# A helical minibinder against a clostridial DUF4304 protein

The target is a DUF4304 domain-containing protein from Clostridia, and the sequence shown may be a single domain of it. Its binding site spans several strands and the loops and helices around them, with a mix of basic, polar and hydrophobic side chains.

Target sequence: MTKRNLKLIFEEIAFEYGFKKHRYMYIKEYDKFLFKISLQNILESNEYRFNCYFLIKAMNTKISLDSFLTADITGHEKFITDNGELEIIKLQDYTEEELSKIIRNSIDKLMQIIETGGITGYLKAKPEMISTIPMRSKEYLEREKVIERQIS

The binder is a 65-residue minibinder that meets the site mainly through helix 1, with helix 2 at one edge.

Starting binder sequence: MTKKRRNDLADDLWRIKQGLEDEIQELQYQVDESPDGYVEEKKEIIKILYKLVAAIQKEINKLLS

No affinity measurements support the outcomes described here; both they and the structures are computed predictions. Each design puts one mutation into the template, meaning the highest-ranked sequence at that point.

## Helix 1 and the target's basic residues

Y29D leaves predicted binding essentially unchanged. Late in helix 1, binder Tyr29 lies against target Lys7, Lys21 and Tyr24 and hydrogen bonds to the lysines. Aspartate retains only Lys7, now through a salt bridge, while binder Gln25 trades hydrogen bonds to target Ser38 and Tyr53 for one to the Asn41 backbone. The gains may offset the losses, and the template keeps tyrosine.

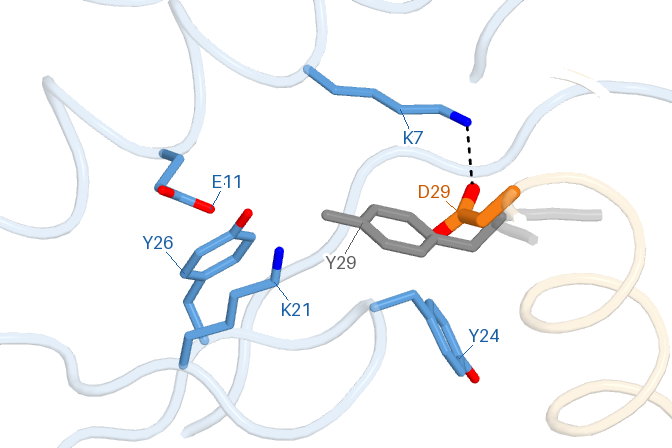
Y29D near target Lys7, Lys21 and Tyr24, with the old side chain in gray, the new one in orange and target residues in blue. The close-ups each come from a single predicted structure, whose polar contacts are dashed; the text counts only contacts that most of the models share.

R15Q also ranks level with the template. Binder Arg15, on helix 1, holds its positive charge close to target Arg136. Glutamine removes that potential repulsion but only grazes Arg136, which suggests that neutralizing this position is not enough to help. The mutation is not kept.

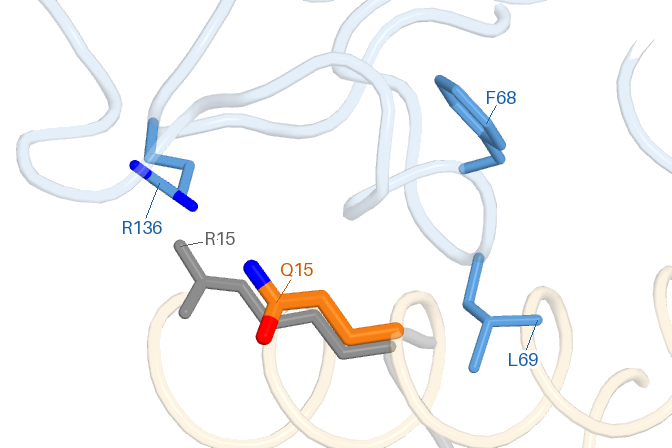
R15Q with target Phe68, Leu69 and Arg136.

D22E is predicted to destabilize the complex. In the middle of helix 1, binder Asp22 forms a salt bridge with target Arg23, hydrogen bonds to Tyr24 and rests against Thr70. Glutamate carries the same charge one methylene farther out, which may fit poorly here. The variant cannot be placed reliably, however, so no new contacts support that reading. The template stands.

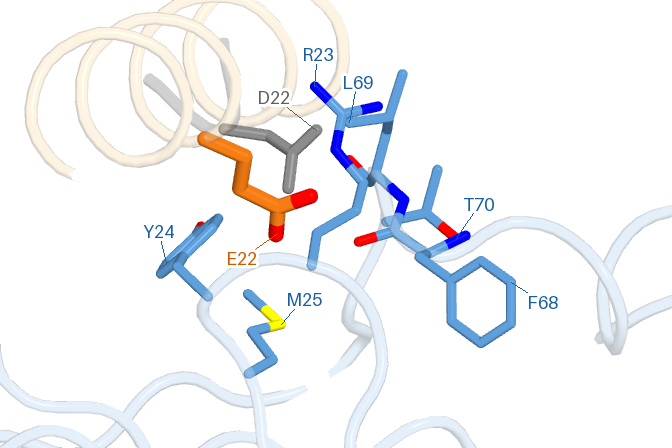
D22E beside target Arg23, Tyr24 and Thr70.

I16Y is computed to be neutral. Binder Ile16 makes only glancing contact with target Phe68, and the larger tyrosine finds no consistent partner. Elsewhere, binder Lys43 reaches target Glu44, while binder Gln25 and Tyr29 lose contacts with target Ser38 and Lys21, respectively. Position 16 seems too peripheral to make use of a ring, and isoleucine stays.

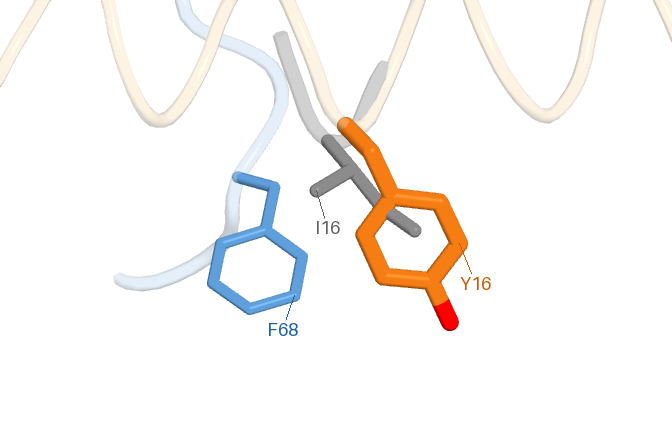
I16Y and target Phe68.

With R15E, predicted binding is neither stronger nor weaker. Reversing the charge gives binder Glu15 a salt bridge to target Arg136, but binder Asp12 loses its own bridge to that arginine. One acid appears simply to take over from another, which could explain the lack of gain. Arg15 remains in the template.

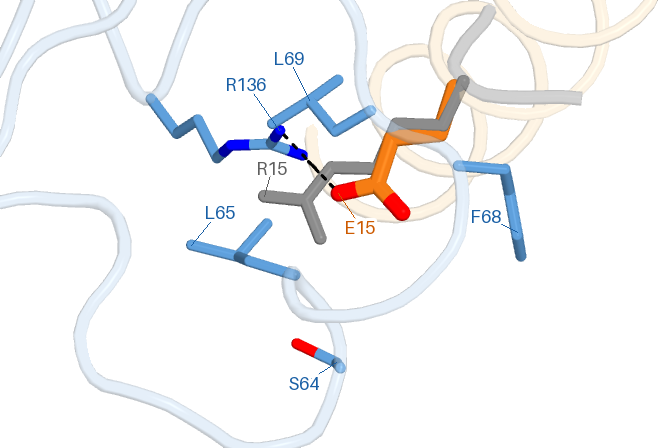
R15E among target Leu65, Phe68, Leu69 and Arg136.

## The ends and middle of helix 1

N7I makes no appreciable difference to the ranking. Near the start of the helix, binder Asn7 just brushes target Met135, whereas isoleucine settles against it in a reasonable hydrophobic pairing. On helix 2, though, binder Ile46 and Lys47 lose contact with target Leu43, perhaps cancelling the benefit. The mutation is set aside.

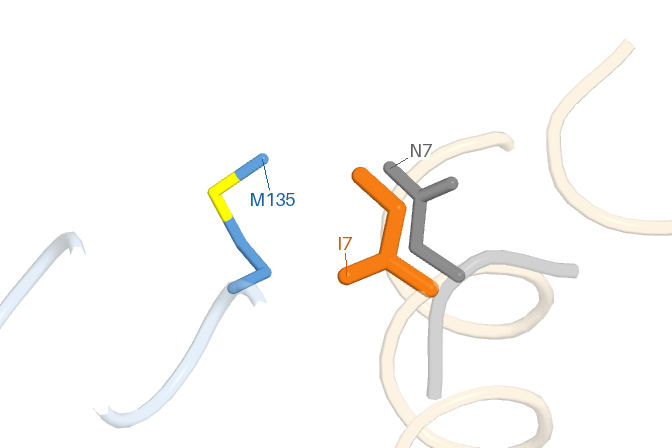
N7I next to target Met135.

Y29V is predicted to bind about as well as the template. The short valine only skims target Lys7 and Tyr24, giving up the tyrosine's packing and hydrogen bonds. Nearby, binder Glu26 replaces binder Glu23 as a salt-bridge partner of target Arg23. Taken with Y29D, this suggests that the ring contributes less than its contacts imply. The template is unchanged.

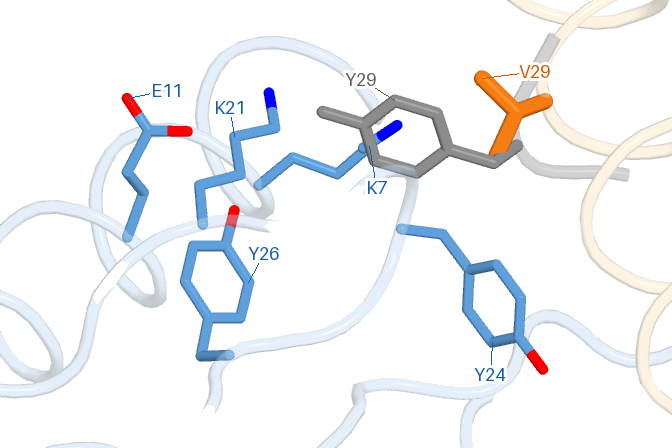
Y29V with target Lys7, Lys21 and Tyr24.

D22F is predicted to stabilize the complex and becomes the template. The aspartate's salt bridge to target Arg23 disappears, and the phenyl ring nestles among target Met25, Tyr53, Leu69 and Thr70, while its backbone hydrogen bonds to Tyr24. Binder Glu26 takes over from binder Glu23 in pairing with target Arg23, so that charge still has a partner. These largely nonpolar surroundings probably suit a ring better than a carboxylate, which is costly to remove from water. That reading also fits D22E.

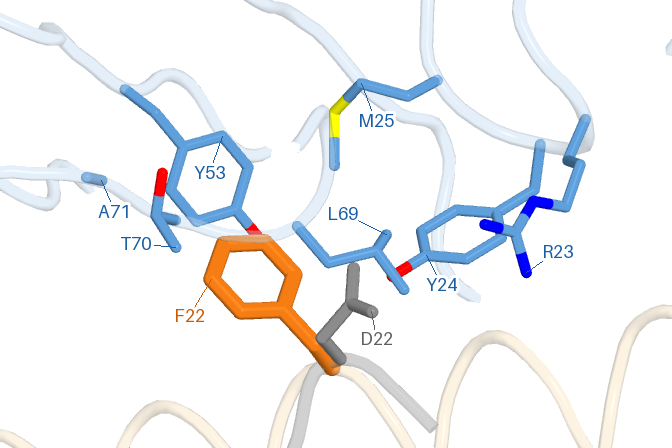
D22F among target Arg23, Tyr24, Met25, Tyr53, Leu69 and Thr70.

## The rim of the site

Y50W ranks lower than the template. On helix 2, binder Tyr50 leans on Leu43 in a target loop, whereas tryptophan lies against target Gln40 instead. Exchanging a hydrophobic neighbor for a polar one may account for the decline, and Tyr50 is retained.

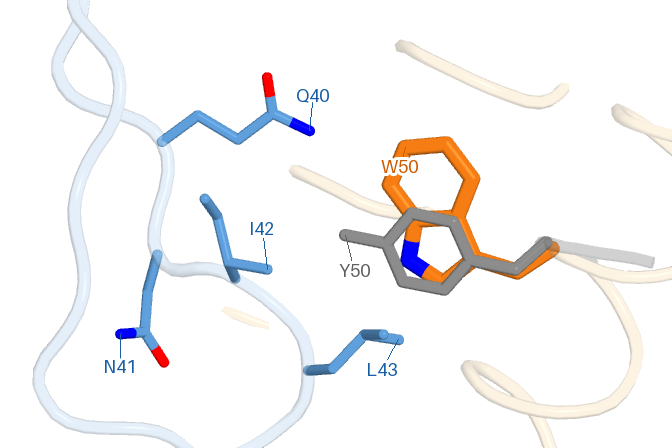
Y50W beside target Gln40, Asn41, Ile42 and Leu43.

R15Y is computed to be favorable and is carried forward. In place of a like charge near target Arg136, binder Tyr15 sets its ring against target Pro134 and Arg136 and hydrogen bonds to Asp72. Binder Phe22 also gains contact with target Ala71. Because glutamine and glutamate each remove the positive charge without benefit, the improvement probably comes from the packing and hydrogen bonding that tyrosine adds, although those comparisons use a template without Phe22.

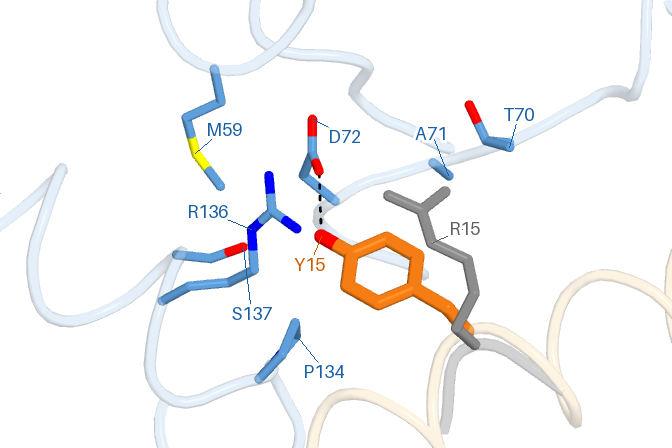
R15Y with target Ala71, Asp72, Pro134 and Arg136.

Y29F has little effect on predicted binding. In the current template, binder Tyr29 rests against target Arg23 and Tyr24, and phenylalanine does the same. The hydroxyl appears dispensable, but removing it brings no advantage, so tyrosine stays.

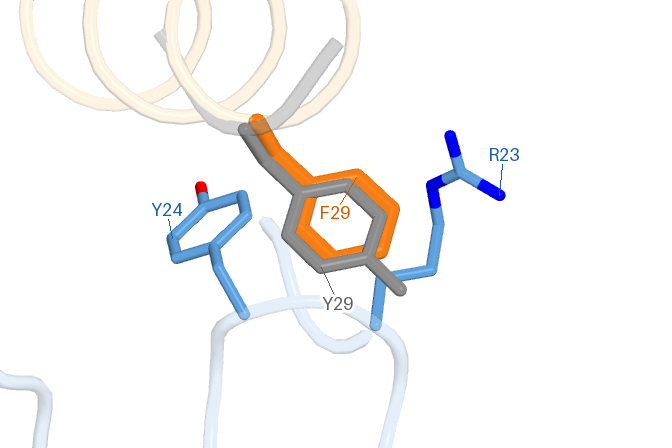
Y29F alongside target Arg23 and Tyr24.

D11P is predicted to bind far worse. Binder Asp11 sits against target Pro134 and Met135 and hydrogen bonds to the backbone of Met135 and Arg136. Proline's side chain cannot make those bonds, and its lack of an amide hydrogen tends to disrupt a helix. Either effect could be responsible, and the variant's modelled position is too uncertain to tell them apart. Asp11 is kept.

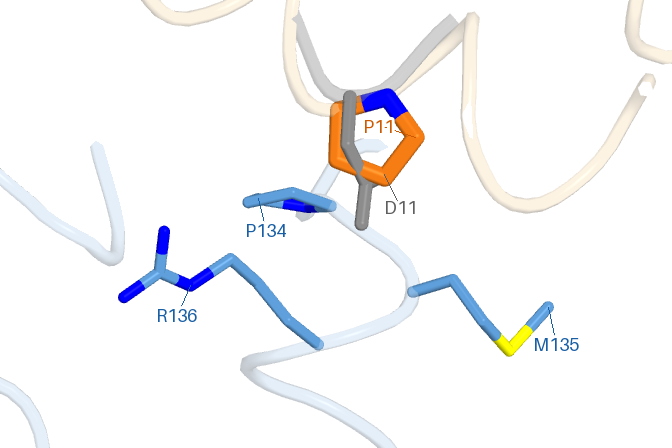
D11P, superimposed on the template's pose, with target Pro134, Met135 and Arg136.

Q28W is computed to be unfavorable. Binder Gln28, late in helix 1, touches target Asn41, while tryptophan reaches Leu43 and Glu44 in the same loop. Binder Asp11 gains packing with target Arg136, but binder Tyr15, Phe22 and Glu26 lose packing with target Arg136, Ala71 and Arg23, respectively. The bulky indole may nudge the whole helix out of place, and it is not adopted.

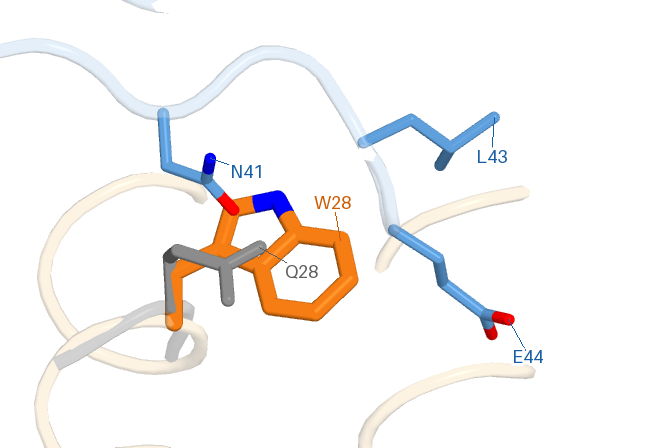
Q28W near target Asn41, Leu43 and Glu44.

With Y15N, predicted binding is weaker. Asparagine makes no lasting contact with the target, giving up the tyrosine's hydrogen bond to target Asp72 and its packing against Pro134 and Arg136. Binder Phe22 and Glu26 also lose some packing. A small amide seems too short to span the gap, consistent with the ring being the useful feature here. The template keeps Tyr15.

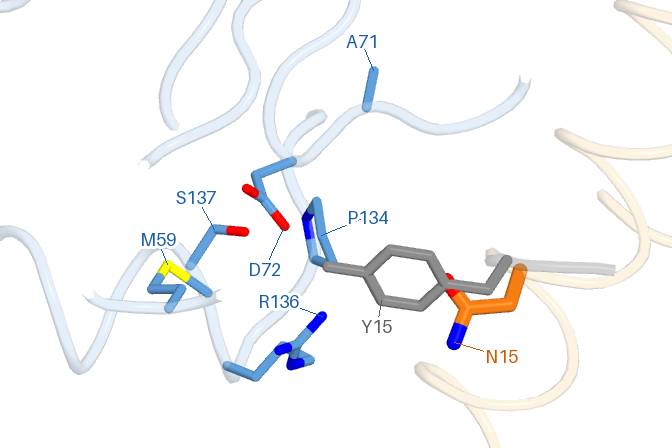
Y15N with target Asp72, Pro134 and Arg136.

## The binder's loop, the target's strands and the helix 2 edge

S34E ranks higher and joins the template. Binder Ser34, in the loop after helix 1, has no regular partner on the target. Glutamate is longer and negatively charged, and it forms a salt bridge with target Arg23. No other contact is lost, so this pairing probably adds to the interface, unlike the exchange of partners in R15E.

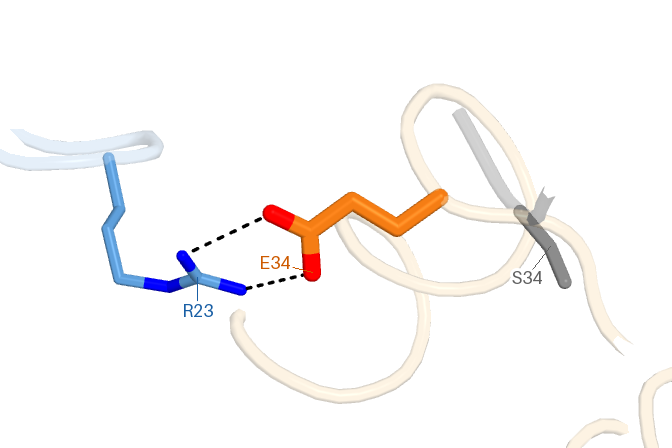
S34E and target Arg23.

Q18L is predicted to bind better and is carried forward. In this template, binder Gln18 contacts only target Ala71. Leucine keeps that contact and extends to target Tyr53 and Thr70, while binder Phe22, a helical turn away, lets go of Ala71. Leucine likely helps by covering more of the same nonpolar patch as Phe22 without burying a polar amide.

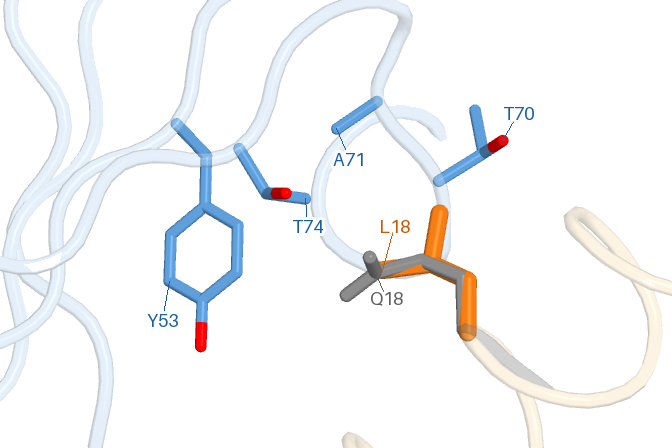
Q18L among target Tyr53, Thr70, Ala71 and Thr74.

K47R ranks on a par with the template. On helix 2, binder Lys47 now lies at the fringe of target Leu43, whereas arginine rests against it and forms a salt bridge with target Glu44. Across the interface, binder Tyr15 gains a hydrogen bond to target Arg136, but binder Asp11 and Asp12 lose their salt bridges to it. These changes may balance out, and lysine stays.

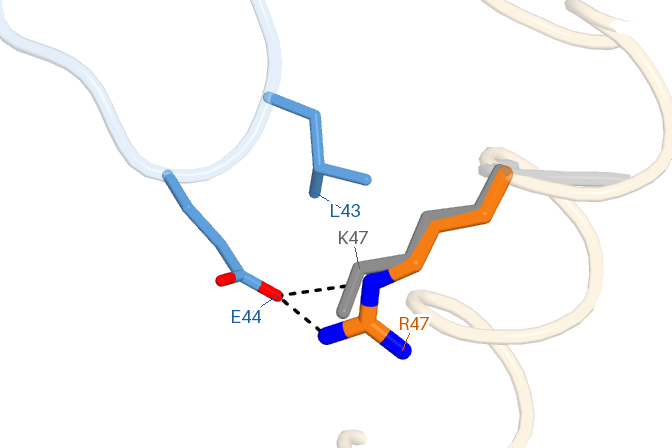
K47R beside target Leu43 and Glu44.

## The whole interface

The best design overall combines R15Y, Q18L, D22F and S34E. It ranks far higher than the starting sequence, and its interface is predicted with confidence.

Final binder sequence: MTKKRRNDLADDLWYIKLGLEFEIQELQYQVDEEPDGYVEEKKEIIKILYKLVAAIQKEINKLLS

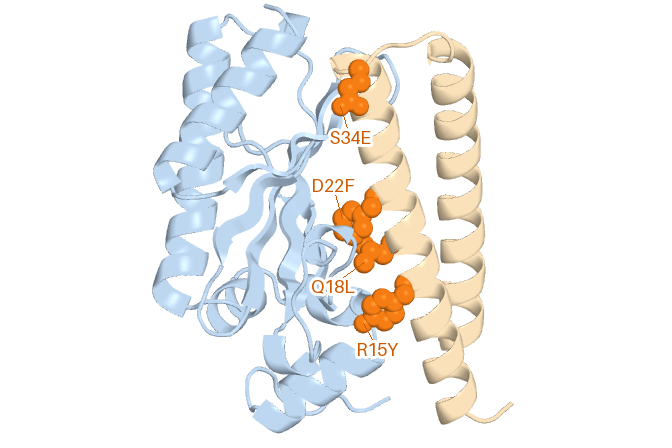
The final complex, with the target in pale blue, the binder in pale orange and side chains that differ from the start as orange spheres.

## What this target wants from a binder

The predictions favor a helix with a hydrophobic center. An aromatic ring at binder position 22 and leucine at 18 together cover the patch formed by target Met25, Tyr53, Leu69, Thr70 and Ala71. Toward target Pro134 and Arg136, they favor tyrosine at binder position 15, which can both pack and hydrogen bond, and retain Asp11 against the target backbone, though proline is the only alternative tried there. At the other end, they favor an acid at binder position 34, joining Glu26 at target Arg23. Binder Trp14 and Gln25 also make extensive modelled contacts, but their importance is untested.

The substitutions to avoid, according to the predictions, are proline at binder position 11, an acid at 22, a short polar side chain in place of Tyr15, and tryptophan at 28 or 50. Binder positions 7, 16, 29 and 47 tolerate the mutations tried without benefiting from them. A new salt bridge is best judged against the whole interface, since the predicted gain appears here only when existing contacts survive alongside it.